User: The target is a spore coat protein, possibly just one domain of it: MLQPLTAKELEYIADSLSNEELLMKQCACMSTSAGNQALGQTASRFLLGHQQHYQTLLNCLQQHQGLAPSSPQS

The starting design is an 83-residue minibinder: NSPSLPAILLGFPIAAIIGIVLNKLLMLLDKDLNGDYDDEVKKFKKELKKYSKEHKDSEVVQKAIARAEELIAFYEKVQREQQ

Predicted complex (target, then binder):
């Protein structure tokens, strides 16, 4: 059952999206720049995991009335 | 297919904390594969045990722990082979 997100819930999801984006960028950088092949391959696997997390969080926003709560606050 | 809202709000912040520390270890190993990171790893293992117990039913947290344990095992193998 879908329901509007509270401001607090939106804040937690927005923070989680920011963290996953940072983690994706770090893993992507490592996957191409690592001198050790095993570390590069590991970073690539971790990158895919963070991409899935990001999409899951984004889907959560969309399922709960998109990107903004009904009572927006900073 | 989608996790519940409580699972997201509880599990994803913990998984992100694990990921931040894990990526720090990745970066350390990339900078100096032969470095001594035993203190960092020991501290991380302790936190991973705590998170595993507290979030036993969280798939996202357990997967993050599994990734962390994979990299720790890699580090410990490298350490052993240097001695």
């Amino acid at each position: 059952m879908l329901q509007p997100l509270t401001a607090k819930e939106l804040e937690y999801i927005a923070d989680s999206l920011s963290n996953e984006e940072l983690l994706m960028k770090q893993c992507a950088c490592m996957s191409t720049s690592a001198g050790n092949q095993a570390l590069g391959q590991t970073a690539s696997r971790f990158l895919l995991g963070h991409q899935q997390h990001y999409q899951t969080l984004l889907n959560c926003l969309q399922q709960h009335q998109g990107l903004a709560p009904s009572s927006p606050q900073s | 297919n989608s996790p519940s809202l409580p699972a997201i709000l509880l599990g994803f912040p913990i998984a992100a904390i694990i990921g931040i520390v894990l990526n720090k270890l990745l970066m350390l190993l990339d900078k100096d594969l032969n470095g001594d990171y035993d203190d960092e790893v020991k501290k991380f293992k302790k936190e991973l045990k705590k998170y595993s117990k507290e979030h036993k039913d969280s798939e996202v947290v357990q997967k993050a722990i599994a990734r962390a344990e994979e990299l720790i095992a890699f580090y410990e193998k490298v350490q052993r082979e240097q001695q």

Where does it sit?

Expert: Its first helix lies along a largely helical target surface, including hydrophobic Y12, I13, M30, L39, F46 and L57. Its third helix also reaches target L39, R45, F46 and H53. All structures and effects here come from computer predictions of the interface, not from measurements. Each variant is compared with the parent sequence, the best design up to that point.

User: What does P to Y at position 13 do?

Expert: Binder P13, in the first helix, only grazes target S16. The variant is predicted to bind far worse. Tyrosine meets target D15 and makes a backbone hydrogen bond with S16, but the binder shifts and loses contact with target L5, T56 and C60. That rearrangement may be the cost.

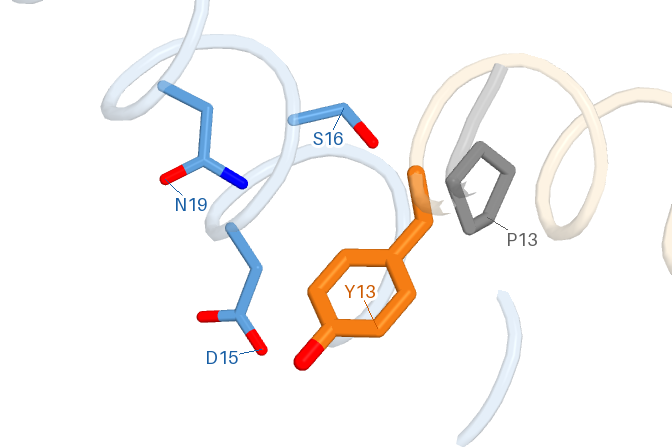
P to Y at position 13, with the old side chain gray, the new one orange, and target D15, S16 and N19 blue. Dashes in these pictures mark polar contacts in a single prediction; the discussion ignores those that don't recur across predictions.

User: And L to F at position 22?

Expert: Binder L22, in the same helix, rests against target F46. Phenylalanine is predicted to impair binding severely. No reliable placement emerges for the binder, so crowding by the larger ring is only a guess.

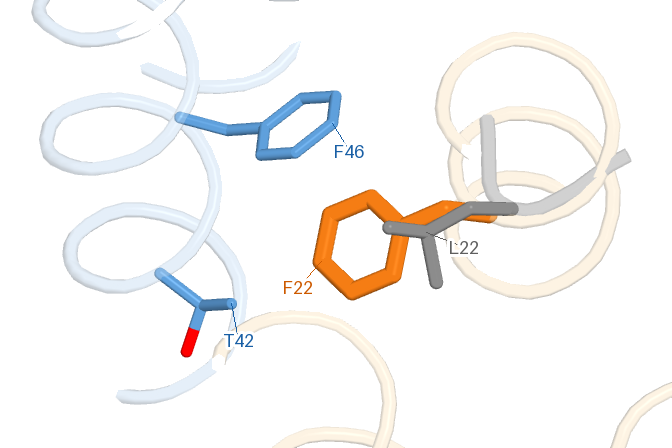
L to F at position 22, beside target T42 and F46.

User: What about N to K at position 23?

Expert: Binder N23 touches target L23 and Q26, hydrogen bonding to the latter. With lysine, the design is predicted to bind much worse. Only the packing against Q26 remains, suggesting that the short amide fits in a way the long, charged chain cannot.

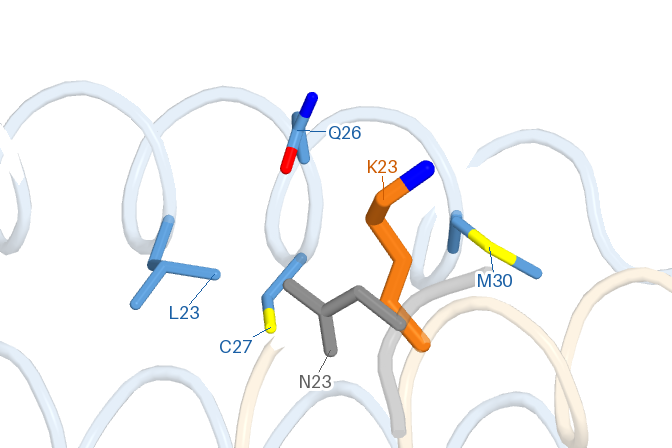
N to K at position 23, near target L23, Q26 and M30.

User: How about R to D at position 67 with Q to N at position 82?

Expert: Both are in the third helix, where R67 contacts target F46 and Q82 has no lasting partner. The pair is predicted to improve binding and enters the parent sequence. D67 still meets F46, N82 stays free, and binder L26 gains target M30. Removing a positive charge near target R45 might help, but neither substitution is tested alone.

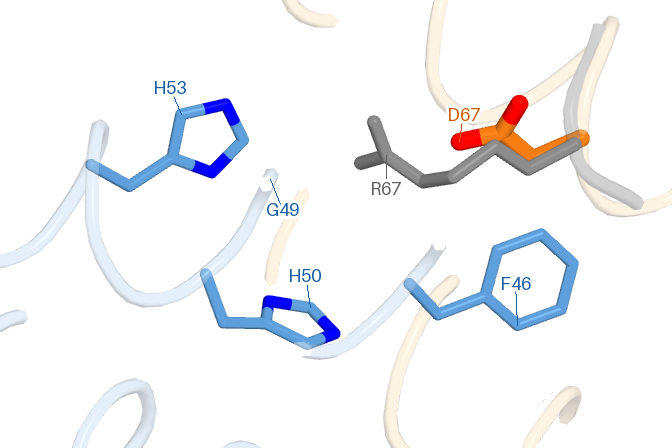
R to D at position 67, near target F46, H50 and H53.

User: What happens with L to R at position 9 plus F to N at position 12?

Expert: In the first helix, L9 lies against target E9, Y12 and I13, and F12 against target H53, T56 and L57. This variant is predicted to bind worse. The binder moves, leaving R9 without a stable contact and N12 just brushing target Y12. Lost hydrophobic packing is the likely cause, though each substitution's share is unclear.

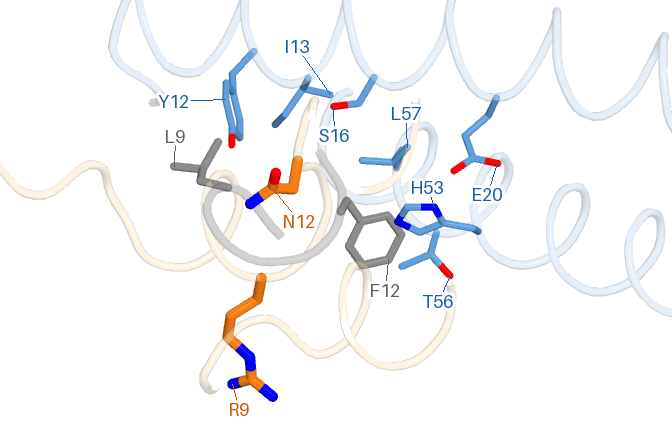
L to R at position 9 and F to N at position 12, with target Y12, I13, H53, T56 and L57.

User: And D to E at position 67?

Expert: Binder D67 sits against target F46. Predicted binding is about the same, so aspartate stays. Glutamate keeps the charge and the contact, and its extra length seems to add nothing.

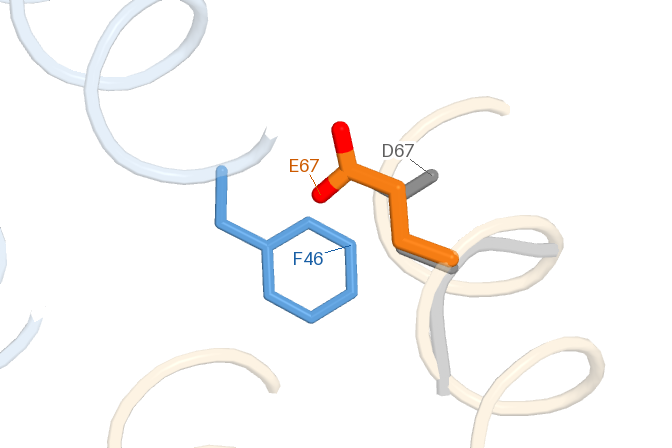
D to E at position 67, beside target F46.

User: What about L to Y at position 5?

Expert: Binder L5, early in the first helix, touches the target's own L5. The substitution is predicted to impair binding. Tyrosine keeps that contact and adds packing and a hydrogen bond with target H64, so the contacts do not explain the decline.

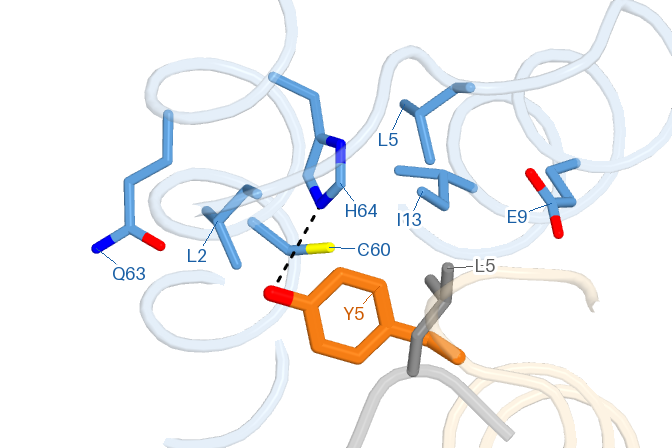
L to Y at position 5, near target L5, E9 and H64.

User: How does F to Q at position 12 fare?

Expert: The binder's F12 ring covers target H53, T56 and L57. The glutamine variant is predicted to bind worse. As the binder shifts, Q12 instead touches target S16 and E20 and hydrogen bonds to N19 and E20. These polar contacts apparently cannot replace the ring's packing.

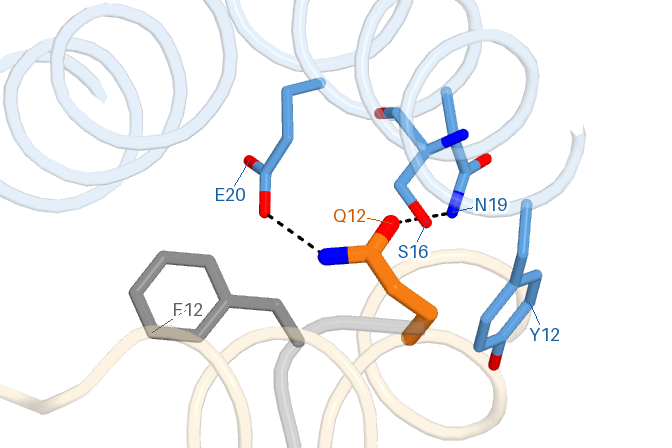
F to Q at position 12, with the old binder overlaid on the new pose near target S16, N19 and E20.

User: And D to V at position 30?

Expert: Binder D30, late in the first helix, touches target M30 and A34 and hydrogen bonds to the backbone of G35. Valine is predicted to improve binding and joins the parent sequence. It contacts target M30, S33, A34 and L39, a mostly nonpolar patch that probably suits it better than a charge. Binder L26 also gains target A43 and binder L33 gains N36, while binder M27 loses Q26.

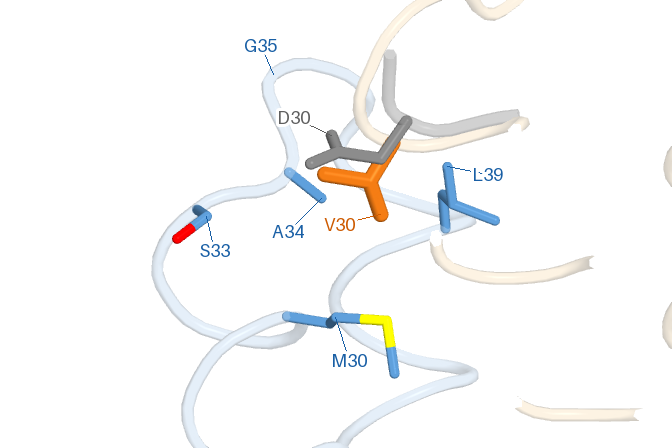
D to V at position 30, among target M30, S33, A34, G35 and L39.

User: What about F to L at position 12 with N to T at position 23?

Expert: Binder F12 contacts target H53, T56 and L57, while N23 hydrogen bonds to target Q26 and touches M30. Together the substitutions are predicted to impair binding greatly. L12 keeps H53 and L57 but misses T56, and T23 meets target L23 and Q26 without the hydrogen bond. Either loss could matter.

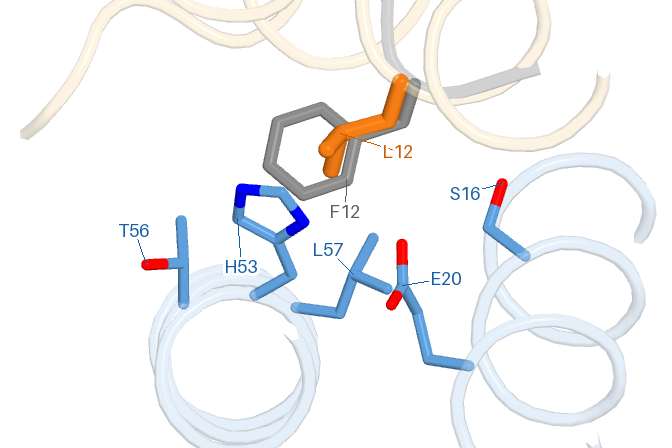
F to L at position 12, facing target H53, T56 and L57.

User: And L to W at position 26?

Expert: Binder L26 nestles among target M30, L39 and A43. This variant is predicted to bind far worse. Its position on the target is too uncertain to read contacts from, but tryptophan is plausibly too bulky here.

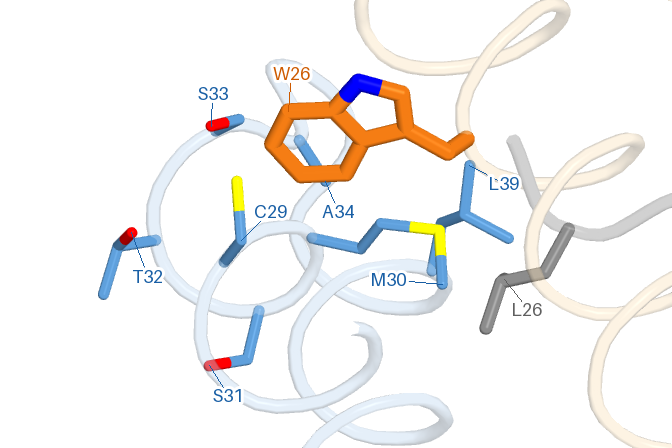
L to W at position 26, with the variant overlaid on the earlier design's pose near target M30, S33 and L39.

User: What does P to Y at position 13 do in the current parent sequence?

Expert: Binder P13 still just brushes target S16. This time the variant is predicted to bind better, and it becomes the parent sequence. Y13 lies against target Y12 and D15, and binder L5, L10 and I20 gain target E9, Y12 and N19, respectively. Contacts with target L5, T56 and C60 go again, but without the earlier overall shift. The intervening substitutions may steady the binder enough to accommodate the ring.

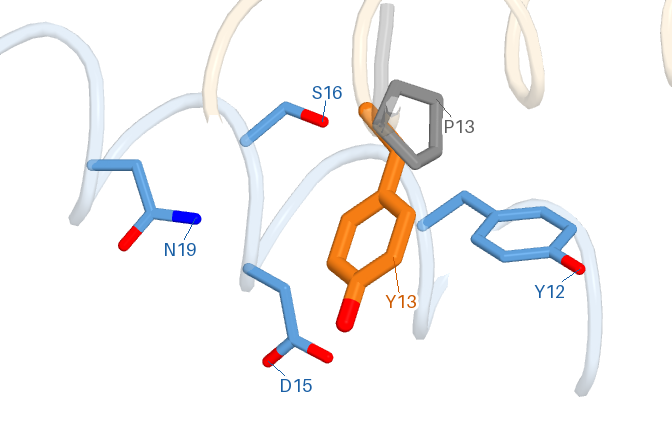
P to Y at position 13, near target Y12, D15, S16 and N19.

User: How about L to P at position 33?

Expert: Binder L33, in a loop, touches target N36. Predicted binding hardly changes, and leucine stays. Proline skims target L39, which binder V30 no longer reaches. The loop seems tolerant.

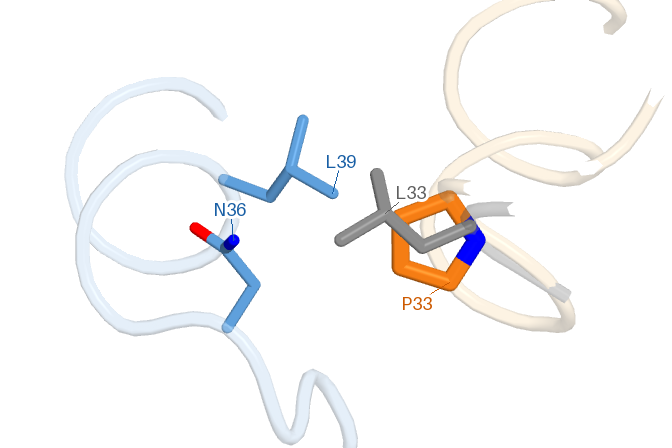
L to P at position 33, beside target N36 and L39.

User: And L to W at position 9?

Expert: Binder L9 contacts target E9, Y12 and I13. Tryptophan is predicted to impair binding. It keeps E9 and I13 and reaches target L5 and C60, but leaves Y12 to binder L5. Leucine's smaller shape may simply fit better.

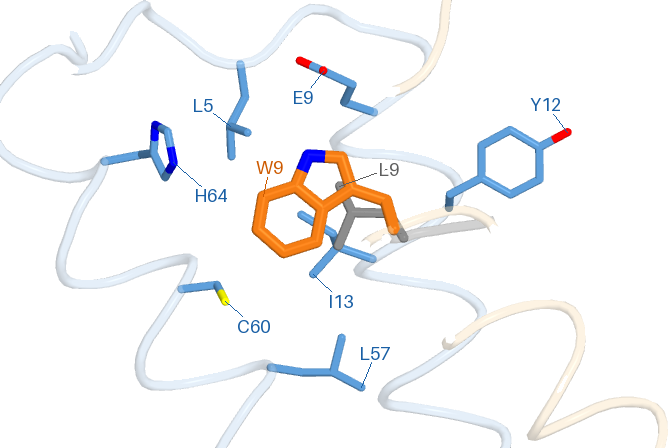
L to W at position 9, among target L5, E9, Y12, I13 and C60.

User: What about L to G at position 33 with E to M at position 70?

Expert: Binder L33 meets target N36, and E70, in the third helix, forms a salt bridge with target R45. The variant is predicted to bind about as well and is not kept. G33 has no regular partner, and M70 leans on target F46. Either the lost contacts matter little or the new packing offsets them.

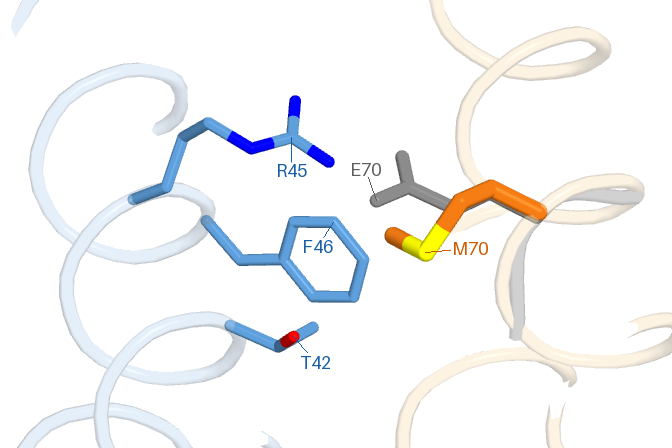
E to M at position 70, near target T42, R45 and F46.

User: And M to A at position 27?

Expert: Binder M27, in the first helix, lies across target Q26 and M30. Predicted binding is essentially unchanged, so methionine remains. Alanine only grazes M30, suggesting that the long side chain contributes little.

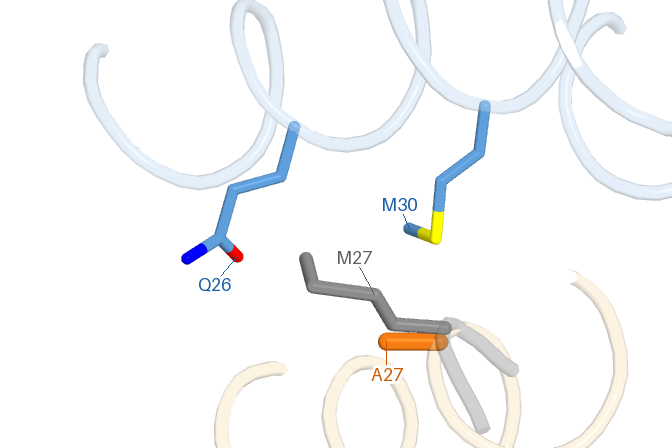
M to A at position 27, beside target Q26 and M30.

User: What does L to M at position 26 do?

Expert: Binder L26 now touches target M30, A43 and F46. The variant is predicted to bind similarly, and leucine is retained. Methionine keeps those partners and adds target L39, which binder L29 loses. Its flexible chain probably adapts where tryptophan cannot.

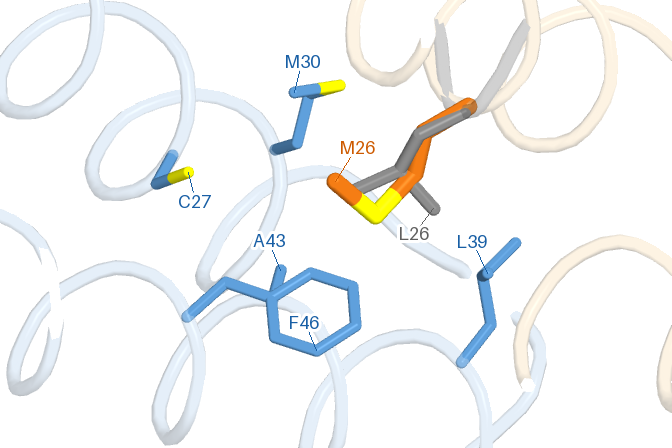
L to M at position 26, among target M30, L39, A43 and F46.

User: Which design is best overall?

Expert: It combines P to Y at position 13, D to V at position 30, R to D at position 67 and Q to N at position 82. It is predicted to bind far better than the start, with a confidently modelled interface: NSPSLPAILLGFYIAAIIGIVLNKLLMLLVKDLNGDYDDEVKKFKKELKKYSKEHKDSEVVQKAIADAEELIAFYEKVQRENQ

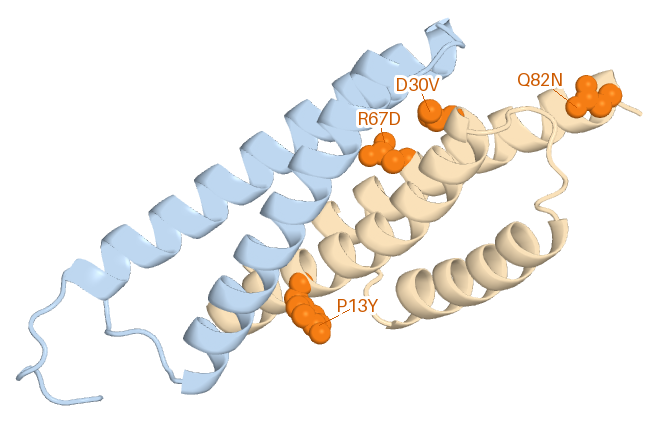
The final complex, with the target pale blue, the binder pale orange, and side chains that differ from the start as orange spheres.

User: What does this target want from a binder?

Expert: The predictions favor a first helix with a closely fitted, mostly hydrophobic face. That means binder L9 against target Y12 and I13, an aromatic F12 against H53, T56 and L57, and leucine at position 22 against F46. Around target M30, they favor leucine or methionine at position 26 and valine over aspartate at 30, with binder N23 hydrogen bonding to target Q26. Tyrosine at 13 helps only with the other retained substitutions present.

Either acidic residue suits binder position 67, while 27, 33 and 70 appear tolerant. The predictions argue against polar replacements at 12, lysine at 23, and bulky aromatics in place of the leucines at 5, 9, 22 and 26, even when they add contacts.